# Nanobody variants against a YcfA-like protein

The target is a YcfA-like protein from Bacillota.

Target sequence: MPPKFGDLKRYCEKNGWVLVRSSDHWYYENVLAEGTVLRTKVSRAVHKEIPKQLWQRILKKQLKITEKEFWESL

Starting nanobody, numbered sequentially along the chain: EVQLLESGGGEVQPGGSLRLSCAASGFTFSLDPISWYRQAPGKQREWVSTIFPTGTTAYAESVKGRFTISRDNAKNTLYLQMSSLRAEDTAVYYCAKPDRDDNDPVGDNEVKNYWGQGTLVTVKP

Folding the sequences together gives this model.
């Protein structure tokens, strides 16, 4: 079940992601132990559920974690 | 065109210090995370440190407390202050930035880096 955008924002803030830009969206970045820099963006519509297709892309391509890991780290 | 040019390498005794510089051009320097990497002879390239646009820094465990990354946005220059140098720090040091599509600012995260040519640091016995 997809989270809301507010849940994604909270995930980023609790898990060491750096807020690098605040504009039409919040942009967060993190760096992995081998140096890869990841980036994700969070809609300001914090109460809206993330569309399912977008949520799968965020997990797989942007955060690079499983859904289980996301909920455990929230 | 994105260009990154490292300088400041040289020979130093164990326990010594060096300051590396990376001159950047061809992109908006203040908006990108910029990183240092190093590659010792016969080894894989390894991450050393990253500084984010906000000034937040991250370090590989092997260099924490000895190396300091910084940036001067007015001079478009990235720095690495190295101290307490050891033989295992001998390597070619590279600066790098992600190659991101400004029209897709998040992208797929399969990010190639732009790389500098490197500057050699040798810590002598």
């Amino acid at each position: 079940m997809p989270p809301k955008f507010g849940d994604l924002k909270r995930y980023c803030e609790k898990n060491g992601w750096v807020l690098v830009r605040s504009s039409d969206h919040w942009y967060y970045e993190n760096v992995l132990a081998e140096g890869t820099v990841l980036r994700t963006k969070v809609s300001r519509a914090v109460h809206k559920e993330i569309p399912k297709q977008l949520w799968q892309r965020i997990l797989k391509k942007q955060l690079k974690i499983t859904e289980k890991e996301f909920w455990e780290s929230l | 065109e994105v260009q990154l040019l490292e300088s400041g390498g040289g020979e130093v005794q164990p326990g010594g210090s060096l300051r590396l510089s990376c001159a950047a051009s061809g992109f908006t320097f203040s908006l990108d995370p910029i990183s240092w990497y190093r590659q010792a002879p016969g080894k894989q390239r390894e991450w050393v440190s990253t500084i984010f646009p906000t000034g937040t820094t991250a370090y590989a465990e092997s260099v924490k407390g000895r190396f300091t990354i910084s940036r001067d946005n007015a001079k478009n220059t990235l720095y690495l202050q190295m101290s307490s140098l050891r033989a295992e720090d001998t390597a070619v040091y590279y600066c790098a930035k992600p190659d991101r599509d400004d029209n897709d600012p998040v992208g797929d995260n399969e990010v190639k880096n732009y790389w500098g040519q490197g500057t050699l640091v040798t810590v002598k016995p």

All structures and substitution effects described here come from computation, with none measured experimentally.

## CDR3 and the target surface around R39

Round 1 substitutes R to W at position 100, and the template (the best design so far) is predicted to remain much the better binder. Binder R100, in CDR3, forms a salt bridge with target E29, despite lying near the like-charged target R39. Tryptophan cannot supply that pairing, which may be why the variant has no reliable bound pose.

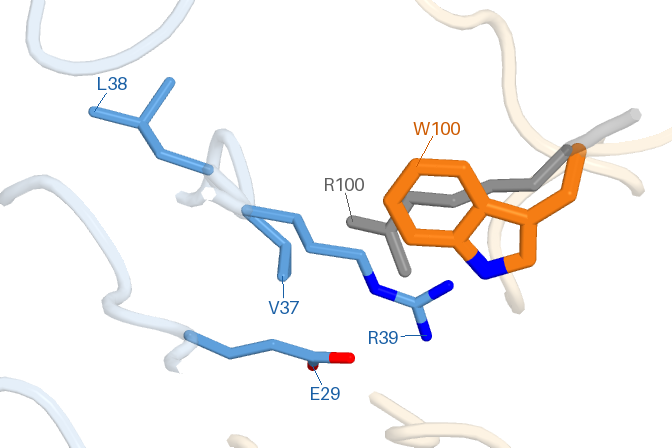
R to W at position 100, laid onto the template's pose, with the old side chain gray, the new one orange and target E29, V37, L38 and R39 blue. Each close-up shows one of several predicted models, with close polar atoms joined by dashes; some don't hold up in repeat predictions, and the text doesn't count them.

In round 2, N to Y at position 103 appears in the model to leave the nanobody far worse at binding. Binder N103 has no steady contact with the target and the variant cannot be placed with confidence, so the contacts do not explain the loss.

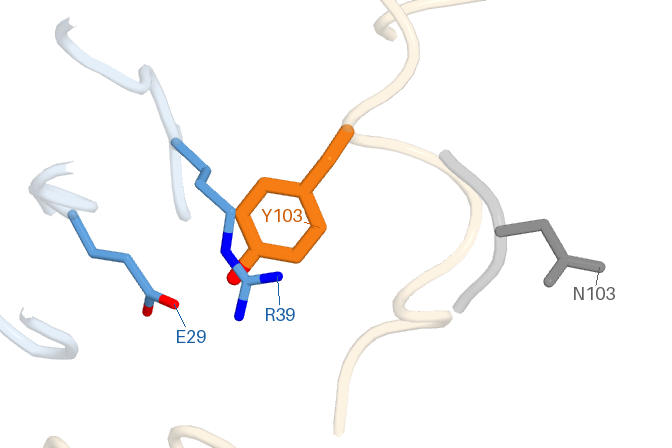
N to Y at position 103, overlaid on the template's pose near target E29 and R39.

Round 3, P to E at position 105, is predicted to be strongly unfavorable. Binder P105 rests against target Y27 and makes a backbone hydrogen bond to target R39. The variant has no dependable pose, perhaps because glutamate lacks a ring to pack there and leaves the loop more flexible.

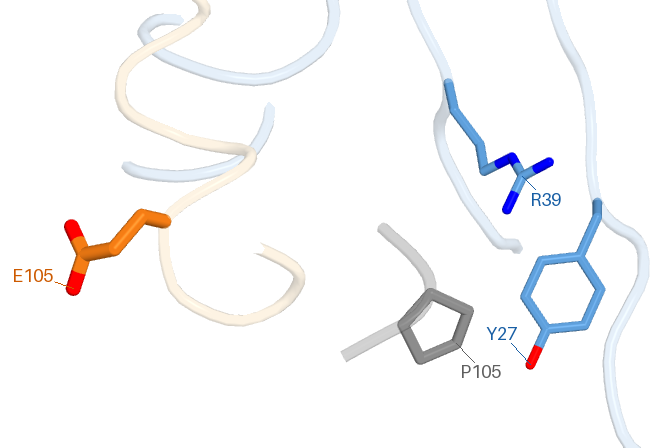
P to E at position 105, overlaid on the template's pose beside target Y27 and R39.

With R to D at position 100 in round 4, predicted binding falls far below the template's. Aspartate would face target E29 with a like charge, plausibly turning the salt bridge into a repulsion, although no trustworthy complex is available to show this.

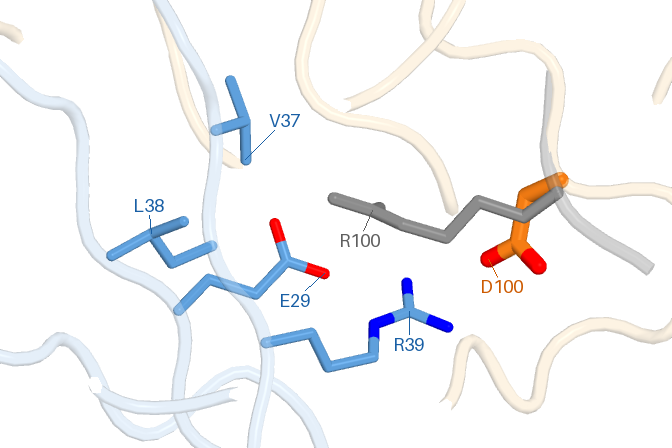
R to D at position 100, overlaid on the template's pose with target E29, V37, L38 and R39.

In round 5, N to G at position 109 is expected to disfavor complex formation greatly. Binder N109 lies against target L38 and K61 and hydrogen-bonds to the target backbone at R39, K61 and Q62. Glycine has no side chain to make such bonds, a likely reason its binding mode is unresolved.

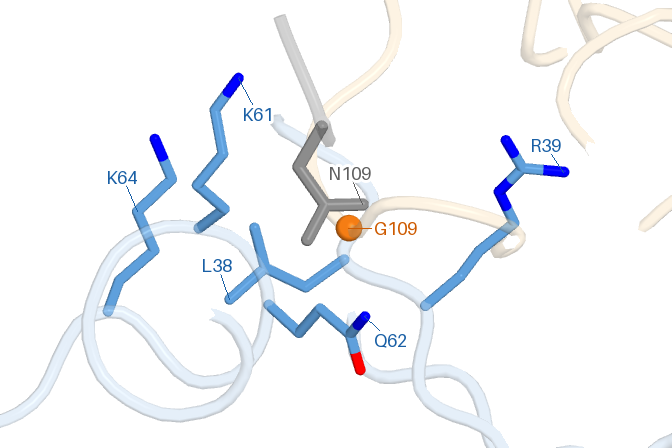
N to G at position 109, with target L38, R39, K61, Q62 and K64.

Round 6 combines R to W at position 100 with V to Y at position 106, and according to the prediction the variant binds far worse than the template. The bridge to target E29 is again removed, while a bulky ring replaces the valine that sits against target T40, K41 and Q62. No clear pose emerges. Since tryptophan alone is already very damaging, the tyrosine's effect cannot be read.

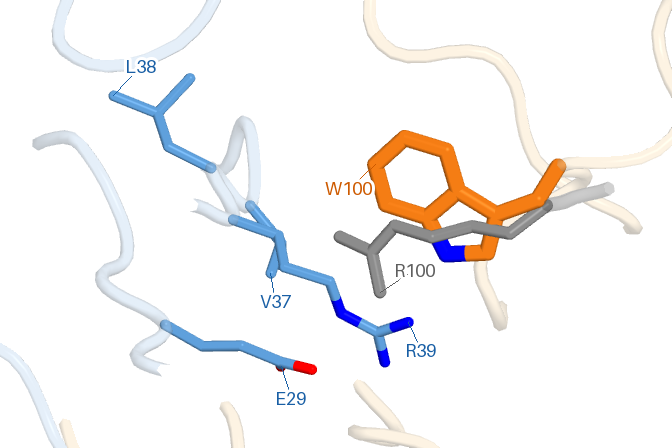
R to W at position 100, superposed on the template's pose near target E29, V37, L38 and R39.

If round 7's G to T at position 107 goes ahead, the template is expected to be the better binder by far. Binder G107 only grazes target Q62, and the variant has no settled placement, so direct contacts explain little. Threonine's short, branched side chain may constrain the loop without reaching a useful surface.

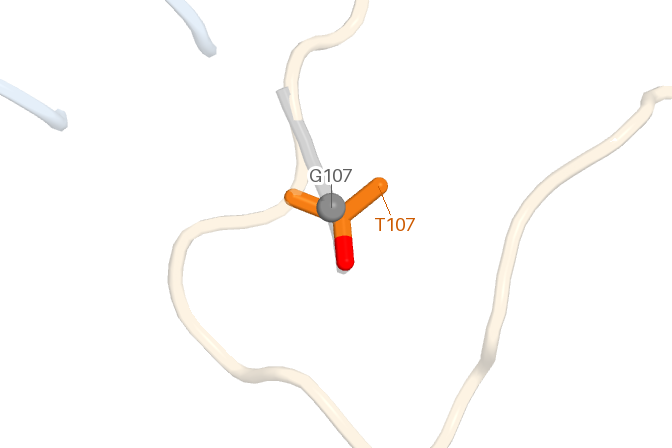
G to T at position 107, with no target residue close enough to be drawn.

## CDR2, CDR3 and the target's strands

In round 8, T to I at position 54 with P to Q at position 105 leaves modelled binding much weaker, with an uncertain pose. In the template, T54 of CDR2 touches target V18, while P105 engages target Y27 and R39. Losing either the threonine hydroxyl or the proline ring could matter, and neither substitution is tested alone.

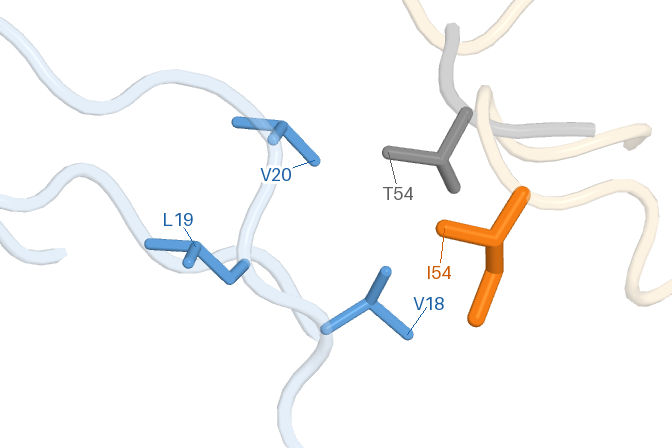
T to I at position 54, with target V18, L19 and V20.

For round 9, R to Q at position 100, the computed effect is strongly unfavorable. Glutamine is polar but uncharged, and the variant yields no reliable complex. With aromatic, acidic and neutral replacements all faring badly, the positive charge opposite target E29 appears important.

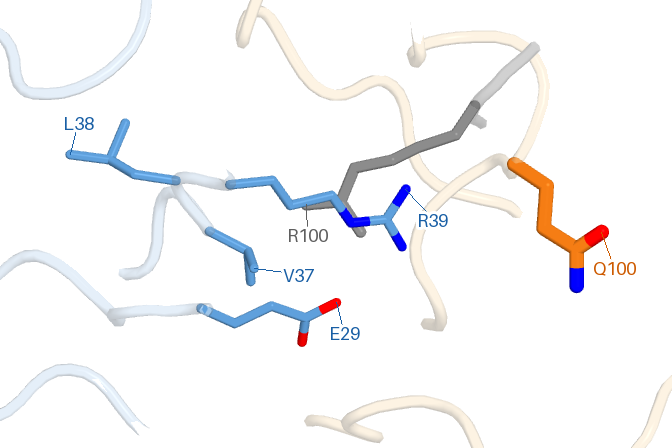
R to Q at position 100, with target E29, V37, L38 and R39.

The round 10 variant, F to K at position 52, is predicted to underperform the template by a wide margin. Binder F52 spreads its ring over target V18, E29, N30 and V31. Lysine gives no convincing pose, suggesting that a possible charge pair with target E29 cannot replace flat, nonpolar packing against the valines.

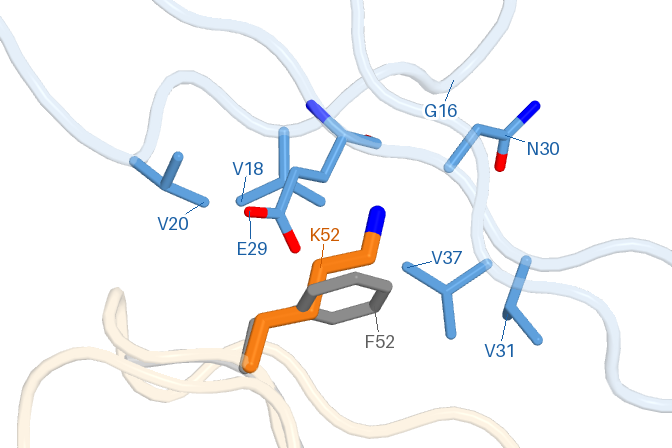
F to K at position 52, overlaid on the template's pose among target residues including V18, E29, N30 and V31.

In round 11, N to Y at position 109 is computed to disfavor complex formation heavily. Tyrosine lacks the compact amide that bonds to the target backbone at R39, K61 and Q62, and the variant's placement is uncertain. Taken with glycine, this suggests that both size and hydrogen-bond geometry matter here.

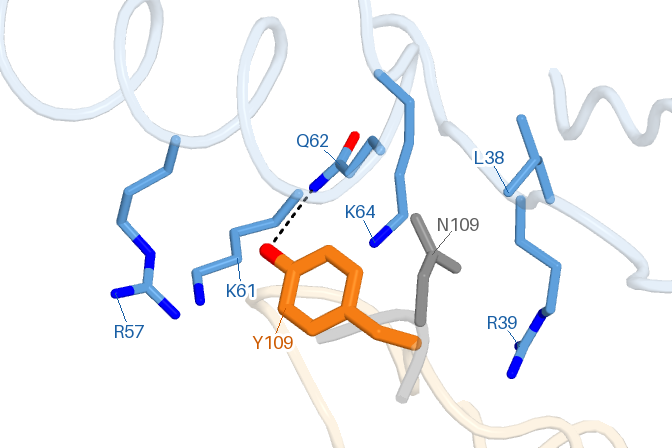
N to Y at position 109, with target L38, R39, R57, K61, Q62 and K64.

Round 12 introduces P to Y at position 105, and according to the prediction the variant binds worse than the template. Tyrosine keeps the contact with target Y27 and extends across target R39, T40 and K41. Its backbone bonds to target Q62 in place of R39, and binder E110 gains a salt bridge to target K64. These added contacts do not explain the decline, which may reflect the loss of proline's restraint on the loop.

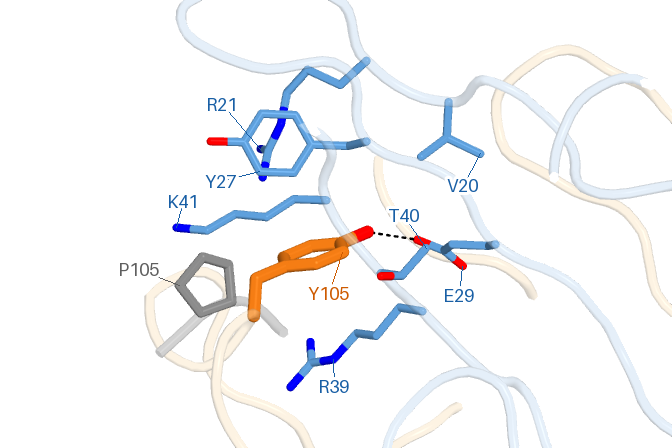
P to Y at position 105, with target residues including Y27, R39, T40 and K41.

With round 13's G to Y at position 107, the template is predicted to be far outperformed, and the variant becomes the new template. Where glycine merely brushes target Q62, tyrosine lies across target R39, T40, K41 and Q62, whose long side chains offer nonpolar stretches suited to a ring.

Binder D101 also gains a backbone hydrogen bond to target R39, and binder D102 a salt bridge to the same arginine, while binder T54 moves from target V18 to V20. The benefit probably comes from both the ring's packing and a reseating of CDR3.

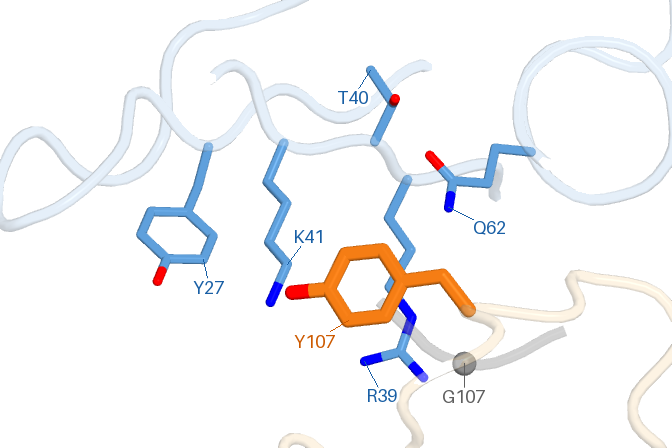
G to Y at position 107, with target Y27, R39, T40, K41 and Q62.

## CDR1, CDR2 and the acidic residues of CDR3

In round 14, P to R at position 33 with D to A at position 108 appears in the model to make binding far worse. In the new template, P33 of CDR1 touches target V37, and D108 lies against target K61 and forms salt bridges with target K61 and K64. Crowding by arginine or the loss of those bridges could be responsible, but the pose is unresolved and the effects cannot be separated.

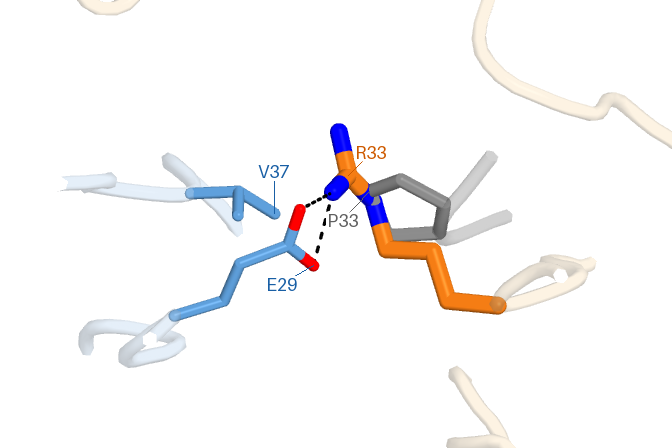
P to R at position 33, with target E29 and V37.

Round 15 pairs T to E at position 54 with D to S at position 102, and the prediction is strongly unfavorable. Glutamate would bring a charge beside nonpolar target V20, and serine gives up the salt bridge to target R39. Either might account for the lack of a dependable complex.

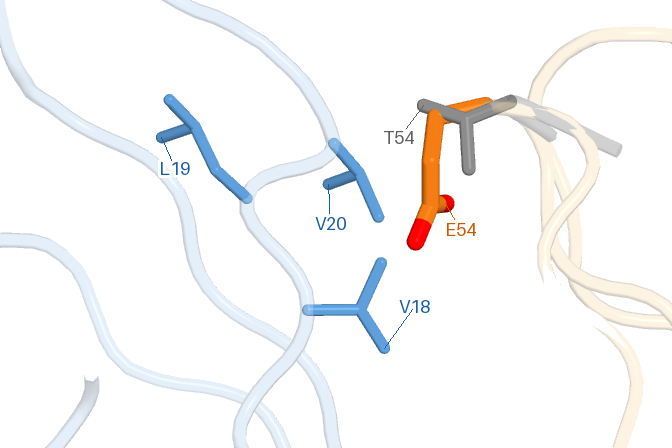
T to E at position 54, overlaid on the template's pose with target V18, L19 and V20.

With F to H at position 52 and D to L at position 101 in round 16, computed binding trails the template's greatly, and no firm pose results. Histidine offers a smaller, more polar ring to the patch around target V18 and V31. Binder D101 bonds to target R39 through its backbone, so leucine might act indirectly through loop shape. Neither substitution can be singled out.

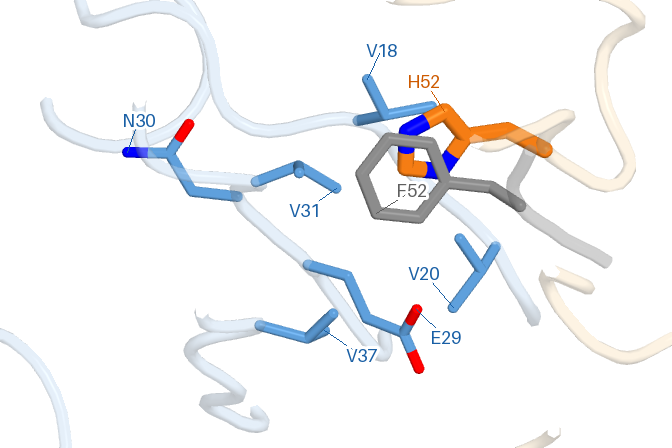
F to H at position 52, with target V18, V20, E29, N30, V31 and V37.

In round 17, V to D at position 106 with E to D at position 110 is predicted to favor complex formation, and both enter the template. Before the change, binder V106 rests against target R57 and K61, on a positively charged helix. Aspartate keeps the R57 contact and the backbone bond to target Q62, and adds a salt bridge to R57. The shorter acid at binder position 110 retains its bridge to target K64 but no longer packs against it.

Elsewhere, binder W47 loses contact with target A33, binder D108 its bridge to target K64, and binder N109 a bond to the backbone of target K61. The new charge pair may outweigh these losses, though the gain can be assigned only to the two substitutions together.

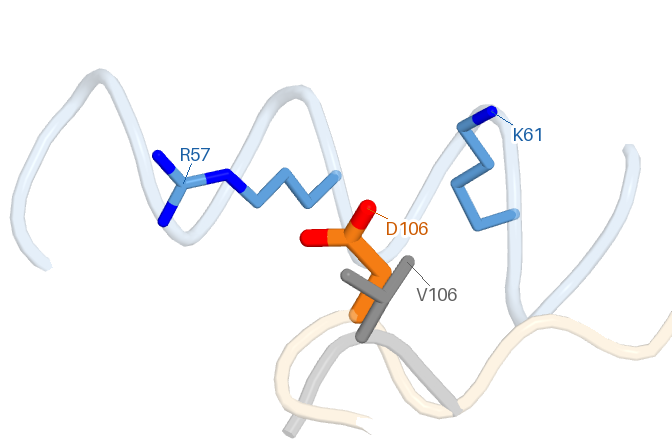
V to D at position 106, with target R57 and K61.

## CDR2 beside target V20

Round 18 substitutes P to S at position 53, and according to the prediction the variant binds better than the template, which it replaces. Both residues make only glancing contact with target V20, so the contacts do not explain the gain. Serine may let the CDR2 backbone relax.

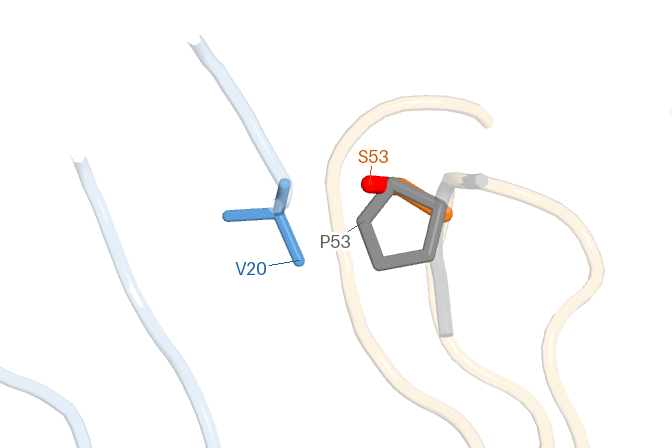
P to S at position 53, with target V20.

If T to S at position 54 goes ahead in round 19, the template is expected to be roughly matched as a binder, and the substitution is not carried forward. Serine still lies against target V20, although binder T50 loses contact with target V31. The threonine methyl group seems to contribute little.

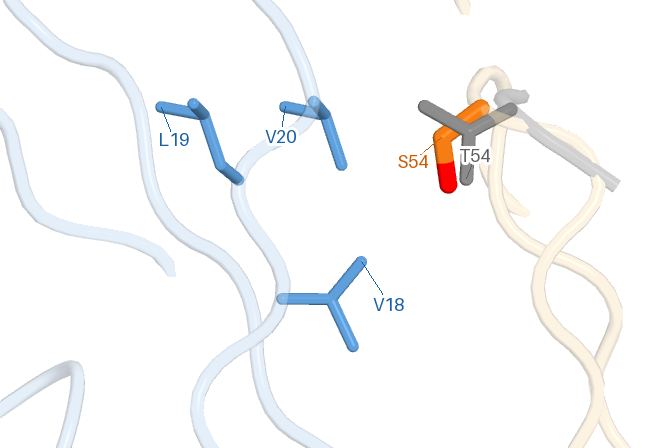
T to S at position 54, with target V18, L19 and V20.

## The whole interface

The best design carries P to S at position 53, V to D at position 106, G to Y at position 107 and E to D at position 110. It is predicted to bind far better than the starting nanobody, and its interface is modelled with confidence.

Final sequence: EVQLLESGGGEVQPGGSLRLSCAASGFTFSLDPISWYRQAPGKQREWVSTIFSTGTTAYAESVKGRFTISRDNAKNTLYLQMSSLRAEDTAVYYCAKPDRDDNDPDYDNDVKNYWGQGTLVTVKP

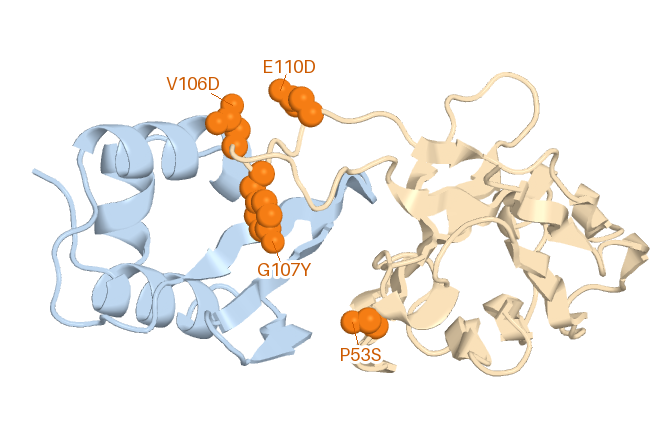
The final complex, with the target pale blue, the binder pale orange and the side chains that differ from the start as orange spheres.

The predictions favor aromatic rings on the target's strands: binder F52 over target V18 and V31, and binder Y107 across target Y27, R39, T40 and K41. They also favor a compact amide at binder position 109, which in the final model bonds to the target backbone at R39, K61 and Q62. Framework residues Y37 and W47 meet the target loop around G35, but are not varied.

The favored charges complement the target's. Binder R100 pairs with target E29, while binder D102, D106, D108 and D110 pair with target R39, R57, K61 and K64, respectively, although the acids are tested only in combined substitutions. Serine is preferred to proline at binder position 53, and either threonine or serine suits position 54.

The predictions argue against removing the positive charge at binder position 100, or placing lysine at 52, glycine or tyrosine at 109, or threonine at 107. They also favor keeping binder N103 and P105, since tyrosine lowers predicted binding at both positions while greatly raising it at nearby 107.